# Mutating a minibinder against ribosome maturation factor RimM

Target, bacterial ribosome maturation factor RimM: MTGLRQQGEADSAGVPLVPTESRQLLVGRILRAHGLKGEVVVDLLSSEPEVRLAAGAELETAKGALRVGSSRPFQQKWLVVFAGVGTREAAEALKGTELRAEPIDDPDALWVHDLVGAVVVETDGTARGVVREVLPNPAADLLELDGGALVPVNFVVGWEGDGDDRRLVIDPPAGLFDL

Starting binder: MEYFIFNKVKGYLLANPNADEETLKIIYEIVGEDIRKRFPDLSEKEYLRAFKIAKIMILSLHEILFKGMPWRFLKY

In silico complex, binder last:
Amino acid sequence: MTGLRQQGEADSAGVPLVPTESRQLLVGRILRAHGLKGEVVVDLLSSEPEVRLAAGAELETAKGALRVGSSRPFQQKWLVVFAGVGTREAAEALKGTELRAEPIDDPDALWVHDLVGAVVVETDGTARGVVREVLPNPAADLLELDGGALVPVNFVVGWEGDGDDRRLVIDPPAGLFDL
Amino acid sequence: MEYFIFNKVKGYLLANPNADEETLKIIYEIVGEDIRKRFPDLSEKEYLRAFKIAKIMILSLHEILFKGMPWRFLKY
Repeated sequence: MTGLRQQGEADSAGVPLVPTESRQLLVGRILRAHGLKGEVVVDLLSSEPEVRLAAGAELETAKGALRVGSSRPFQQKWLVVFAGVGTREAAEALKGTELRAEPIDDPDALWVHDLVGAVVVETDGTARGVVREVLPNPAADLLELDGGALVPVNFVVGWEGDGDDRRLVIDPPAGLFDL
Repeated sequence: MEYFIFNKVKGYLLANPNADEETLKIIYEIVGEDIRKRFPDLSEKEYLRAFKIAKIMILSLHEILFKGMPWRFLKY
């Protein structure tokens, strides 16, 4: 999976009919300035600090992108120096800033936001419906399809196809859809 | 609710590992009557959905535990 982003190029028919094509995930927040040299304390919500806070990484904000210069662990959070932020006053101006980034491309990951709306097919191509909701469940989370069928996520094989036309492939035991 | 039903059925199946299809039907009927007594305010729609989910959980548990085995032990 290529991070499943849809570029919002103007369509040839005029007014766009599709919602925003960019999926920017909230990955962290700047909590406060630290010290005198422009460091900020970042509460990172992502489990991938080696990607999100690598030198040169760009994180989007409401006021534009910030580029990471350096980062290090600090008290269950992170100290980050952003390019162009070299004083305490500049760092203080960033307090409260939400940090966003595109999804990391992991073809084996099953994200709830990707699952809702997905077209579901069995390995033999049999169409089973569209995922309406993902329901938490202690044994296995359940995909609720638009016809009411429930599919435990452990029966998901993976995605087939590319982009917005991809389909979620399942391989359930016989009889699942008769329940 | 479905977790409660699942655990009750699992308990019966663990105590009766050679349960055939008829025995499983009886187990679900016994558990169903118990649920209706304990939760008289549960709507029919909620009751049927909870049982559907519990049956799916039992099926999923069997696949996890006996990967590659025939489904003869969990026919309902």

Every structure and every effect on binding here is computed from a model of the interface, and none is measured.

Variant 1. R49E reverses the charge of binder Arg49, a helix 3 residue with no consistent target contact. The variant is predicted to bind about as tightly as the starting design, which remains the running best. Its placement on the target is uncertain, so nothing can be said about the glutamate's contacts.

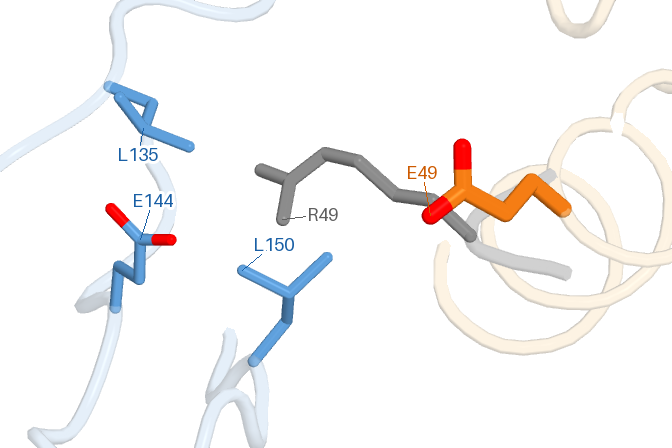
R49E is shown with the old side chain in gray, the new one in orange, and target Leu135, Glu144 and Leu150 in blue. Here and below, any dashes link polar atoms that lie close in one sampled model; the description keeps to bonds found in a majority of the models.

Variant 2. I56W enlarges binder Ile56, which sits on helix 3 against target Leu150, Pro152, Leu176 and Leu179. Here is the call: predicted binding is down. No reliable pose emerges, but a likely reason is that this hydrophobic patch lacks room for an indole ring.

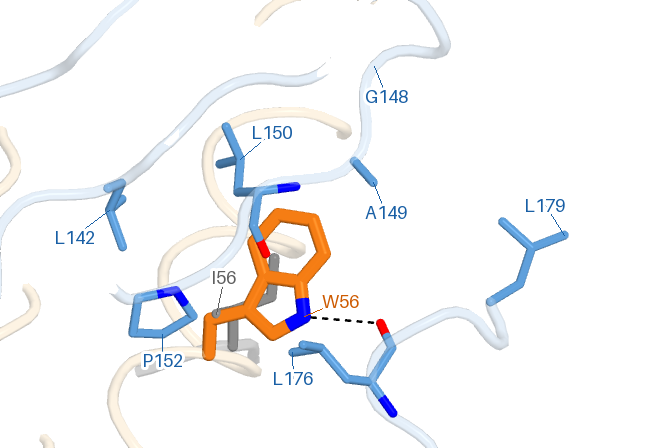
I56W is shown with target Leu150, Pro152, Leu176 and Leu179.

Variant 3. S60R replaces binder Ser60 on helix 3, which touches target Pro152 and hydrogen-bonds to Asn154. With S60R, the binder is expected to grip the target worse. The model cannot place it with confidence, though a positive charge may be hard to accommodate beside the nonpolar proline ring.

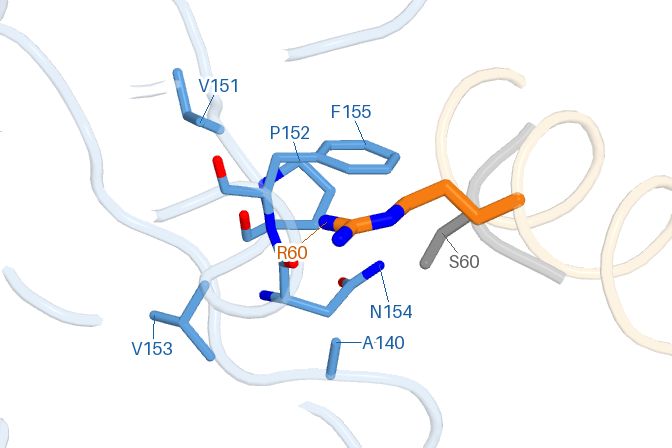
S60R is laid onto the earlier design's pose, with target Pro152, Asn154 and Phe155.

Variant 4. I64N puts a polar amide in place of binder Ile64, a helix 3 residue that only grazes target Asn154. The prediction flags I64N as probably looser than the running best. Its contacts are unresolved. Asparagine is less hydrophobic and a poorer helix former than isoleucine, and either could matter.

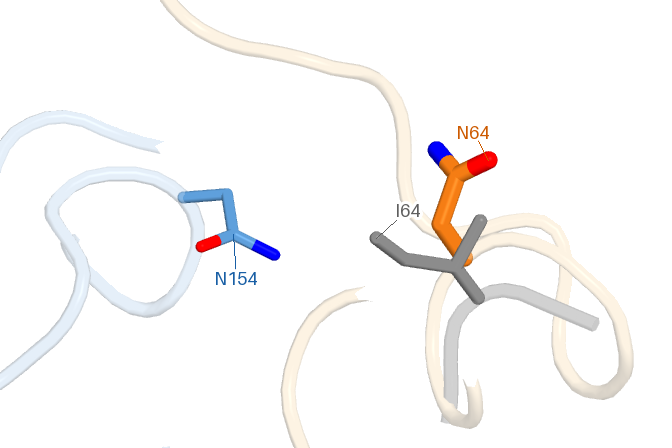
I64N is shown with target Asn154.

Variant 5. R49H swaps binder Arg49, which has no steady partner on the target, for the shorter, mostly neutral histidine. The modelled complex holds about as tightly as the running best. His49 finds no partner either, and binder Ile53 loses its contact with target Leu150 at no evident cost.

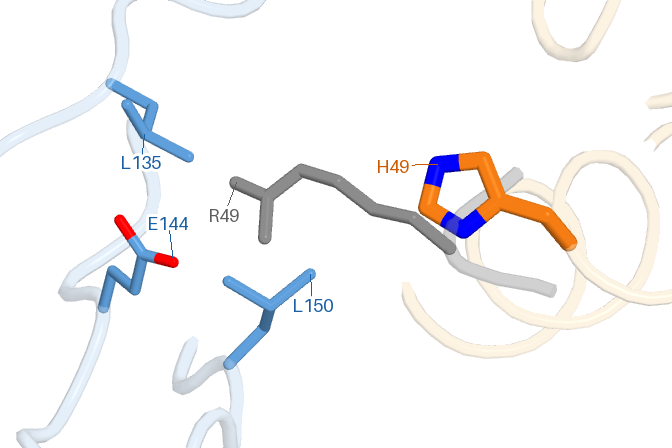
R49H is shown with target Leu135, Glu144 and Leu150.

Variant 6. I53K introduces a charge at binder Ile53, which rests against target Leu150 from helix 3. The computed call for I53K is that binding is down. There is no dependable pose to inspect, but lysine would plausibly have to shed water against the leucine with nothing to compensate.

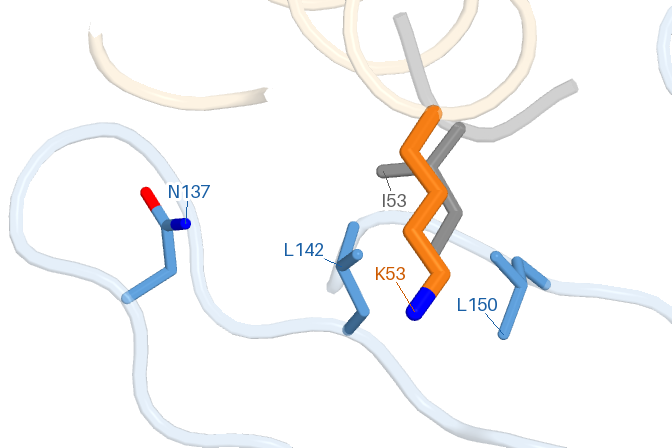
I53K is shown with target Asn137, Leu142 and Leu150.

Variant 7. E63K reverses the charge of binder Glu63, which lies against target Phe155 from helix 3. With E63K, the binder is predicted to hold the target less well. Its position is unclear. Lysine also has methylene groups to offer the ring, so the result suggests that those alone are not enough.

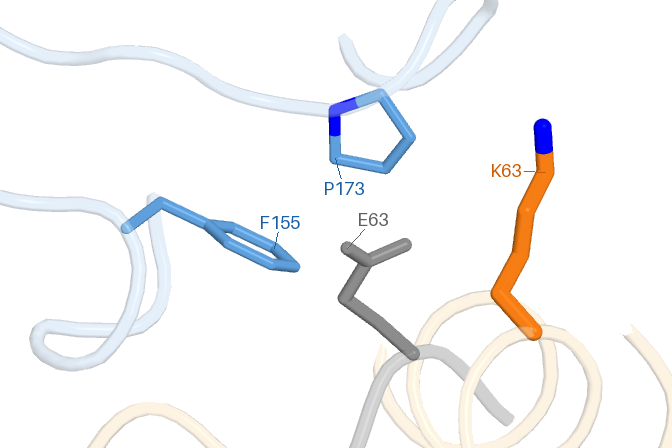
E63K is laid onto the earlier design's pose, with target Phe155 and Pro173.

Variant 8. S60W puts a large aromatic group at binder Ser60, the neighbor of target Pro152 and hydrogen-bond partner of Asn154. S60W is flagged as probably indistinguishable from the running best in predicted binding. The pose is uncertain, so we cannot tell where the ring goes. Still, bulk alone seems not to explain the arginine result.

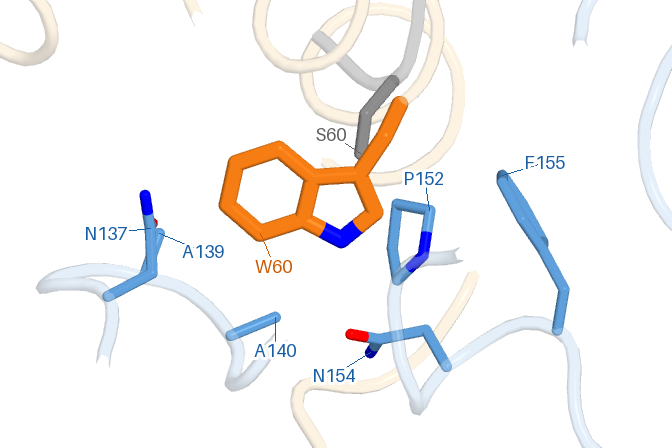
S60W is shown with target Ala139, Pro152, Asn154 and Phe155.

Variant 9. Y3F removes the hydroxyl from binder Tyr3, which leans on target Pro138 from helix 1. This complex is computed to be about as tight as the running best. Phe3 keeps the proline contact, which suggests that the ring does the work and the hydroxyl is dispensable.

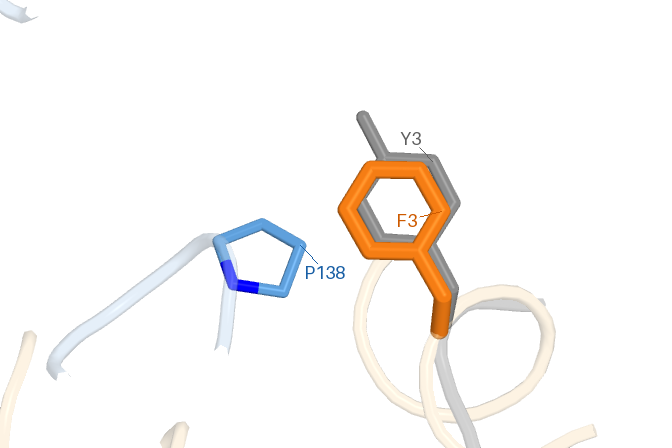
Y3F is shown with target Pro138, with the old binder laid onto the new pose.

Variant 10. L59W enlarges binder Leu59, a helix 3 residue touching target Pro173 and Leu176. Here the call is that predicted binding falls. The variant has no trustworthy pose. Both residues are hydrophobic, so the likelier problem is the size or shape of tryptophan.

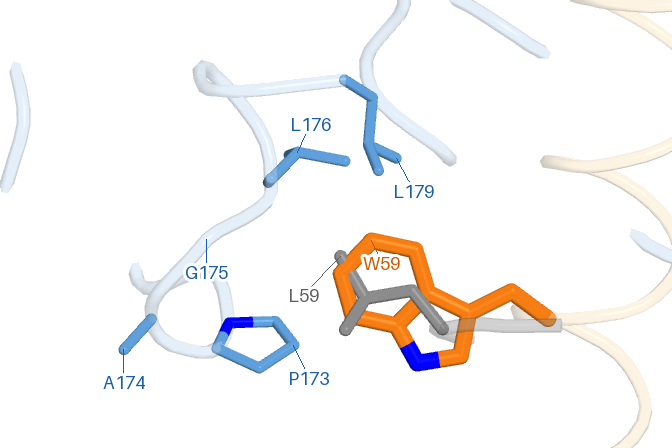
L59W is shown with target Pro173, Leu176 and Leu179.

Variant 11. I56A trims binder Ile56 to a methyl group where it meets target Leu150, Pro152, Leu176 and Leu179. With I56A, the binder is predicted to grip the target far better, and it becomes the running best. Ala56 only brushes target Leu142, Leu150, Pro152 and Leu179. Elsewhere, binder Glu2 and Phe6 gain contact with target Pro138, and binder Tyr28 with target Leu179. Binder Lys52 lets go of that leucine, and binder Ser60 loses its hydrogen bond to target Asn154. Taken with I56W, this suggests that a large side chain here props the surfaces apart, while alanine, also a good helix former, lets them settle together.

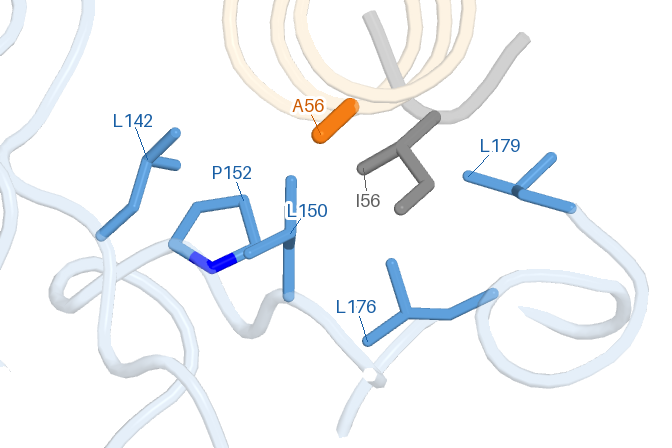
I56A is shown with target Leu142, Leu150, Pro152, Leu176 and Leu179.

Variant 12. E63D, made on the I56A design, keeps the charge of binder Glu63 but shortens the side chain that meets target Phe155. The model flags E63D as probably looser than the running best. Asp63 scarcely reaches the ring. Binder Ile53 and Leu59 lose target Leu142 and Leu179, respectively, although binder Lys55 gains a hydrogen bond to the backbone of target Asp178. Negative charge without glutamate's reach appears insufficient.

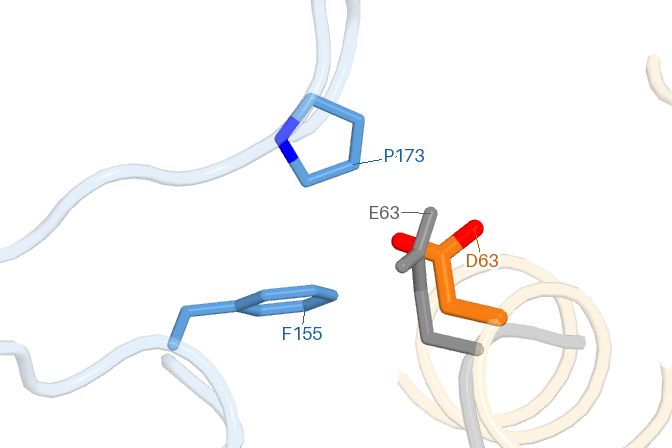
E63D is shown with target Phe155 and Pro173.

Variant 13. S60A removes the hydroxyl of binder Ser60, which now touches target Pro152 and Phe155. The variant is expected to bind about as tightly as the running best, and serine stays. Ala60 retains only the proline contact, while the backbone of binder Pro70 gains a hydrogen bond to target Asn154. The hydroxyl seems to add little.

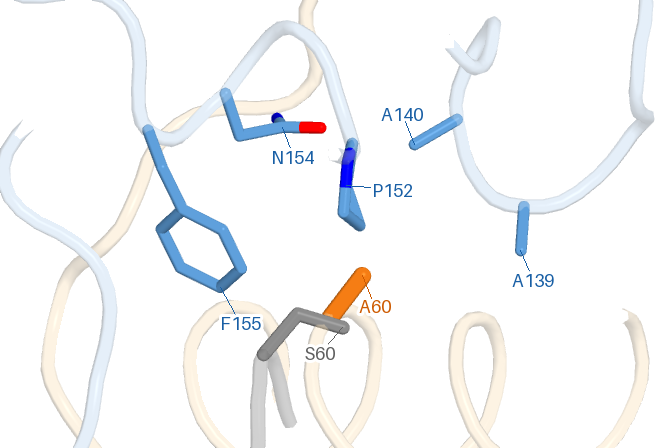
S60A is shown with target Pro152, Asn154 and Phe155.

Variant 14. E63L makes binder Glu63 hydrophobic where it meets target Phe155. Here is the call: predicted binding is sharply down. No reliable pose is available to explain it. Leucine might seem a natural partner for an aromatic ring, but with lysine and aspartate also losing ground, the position probably depends on glutamate's length and charge together.

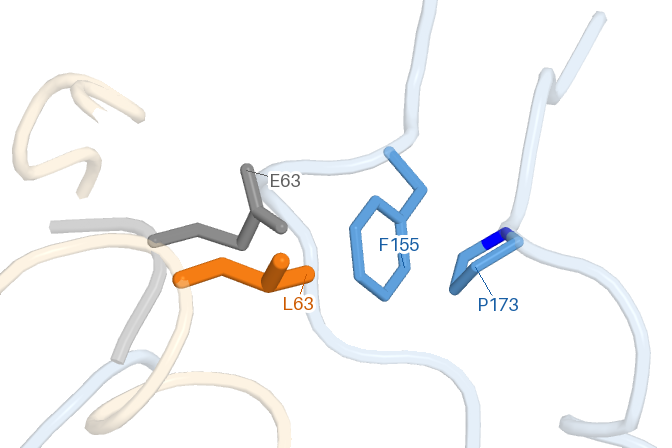
E63L is shown with target Phe155 and Pro173.

Variant 15. M57D puts a short acidic side chain at binder Met57, which contacts target Asn137 and Ala139 from helix 3. With M57D, the modelled grip is better, and I56A+M57D becomes the running best. Asp57 hydrogen-bonds to Asn137 and still touches Ala139. The pose shifts: binder Lys55 meets target Leu176, while binder Ile64 and the Pro70 backbone engage target Asn154. Binder Ile53 leaves target Leu142 and Leu150, and binder Leu59 leaves target Leu179. A carboxylate probably suits the asparagine amide better than methionine does, though the shift may also contribute.

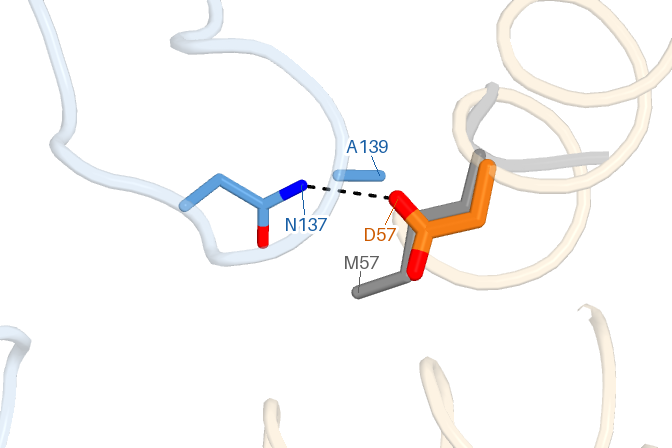
M57D is shown with target Asn137 and Ala139, with the old binder laid onto the new pose.

Variant 16. R49H is made on I56A+M57D, where binder Arg49 forms a salt bridge with target Glu144. The predicted complex is about as tight as the running best, and arginine stays. His49 trades the bridge for contact with target Leu150. Binder Lys75 gains a salt bridge with target Glu48, and binder Ile64 parts from target Asn154. Either these changes offset one another or the original bridge is worth little.

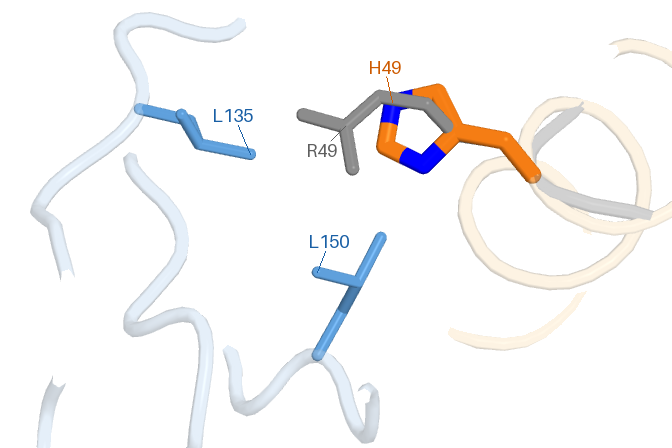
R49H is shown with target Leu135 and Leu150, with the old binder laid onto the new pose.

Variant 17. K10N replaces binder Lys10, a helix 1 residue with no lasting target contact. The prediction flags K10N as probably far looser than the running best. Asn10 makes no steady contact either, but the pose moves. Binder Glu2 and Phe6 lose target Pro138, and Phe6 also loses target Ala139. Binder Phe51 reaches target Leu179, while binder Glu21 comes up against the like-charged target Asp178. Contacts at position 10 do not explain the loss; asparagine may unsettle helix 1 and its hold on the target loop.

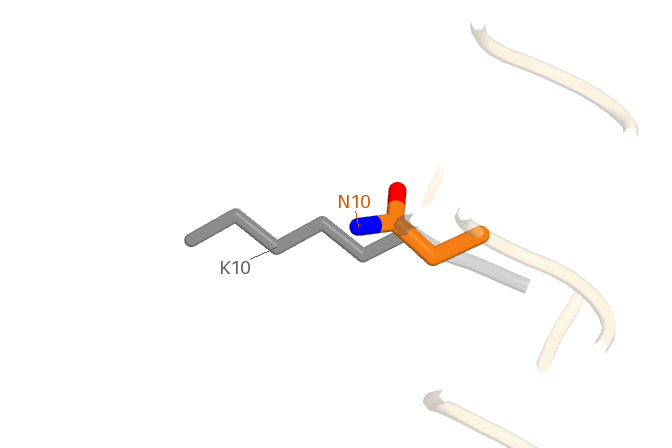
K10N is shown with the old binder laid onto the new pose and no target residue near enough to draw.

The best design overall is I56A+M57D, predicted to bind far better than the start and modelled with a confident interface.

Final binder: MEYFIFNKVKGYLLANPNADEETLKIIYEIVGEDIRKRFPDLSEKEYLRAFKIAKADILSLHEILFKGMPWRFLKY

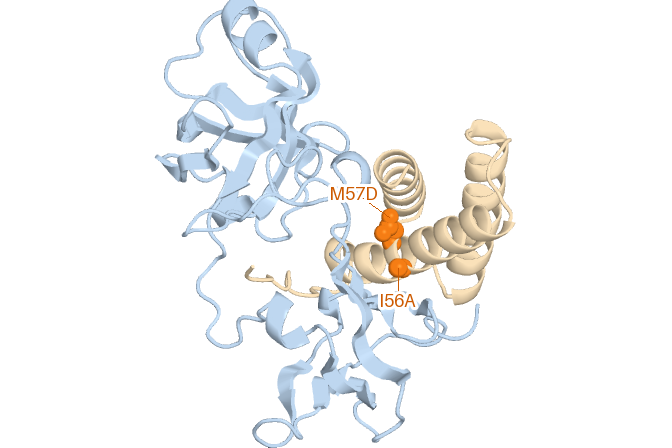
The final complex is shown with the target in pale blue, the binder in pale orange, and the I56A+M57D side chains as orange spheres.

The predictions favor a binder that lays helix 3 across the target's hydrophobic Leu150, Pro152, Phe155, Leu176 and Leu179. On that helix they prefer a very small residue at 56 over target Pro152, an aspartate at 57 to hydrogen-bond with target Asn137, and a glutamate at 63 against target Phe155. Medium-sized aliphatic side chains fare better than the alternatives tried at binder positions 53, 59 and 64. Position 49 is permissive, and 60 accepts serine, alanine and, with an uncertain pose, tryptophan.

On binder helix 1, aromatic rings at 3 and 6 cover target Pro138, with tyrosine or phenylalanine serving at 3. Other modelled contacts are untested by mutation: binder Lys52 and Lys55 hydrogen-bond to the target backbone, and the binder's C-terminal loop runs along target Asp108 to Val112 and touches Val153 to Phe155.

The predictions argue against bulk at binder position 56, tryptophan at 59, positive charge at 53 or 60, any of the tested replacements for Glu63, and asparagine at 64 or at 10, even though position 10 has no steady contact with the target.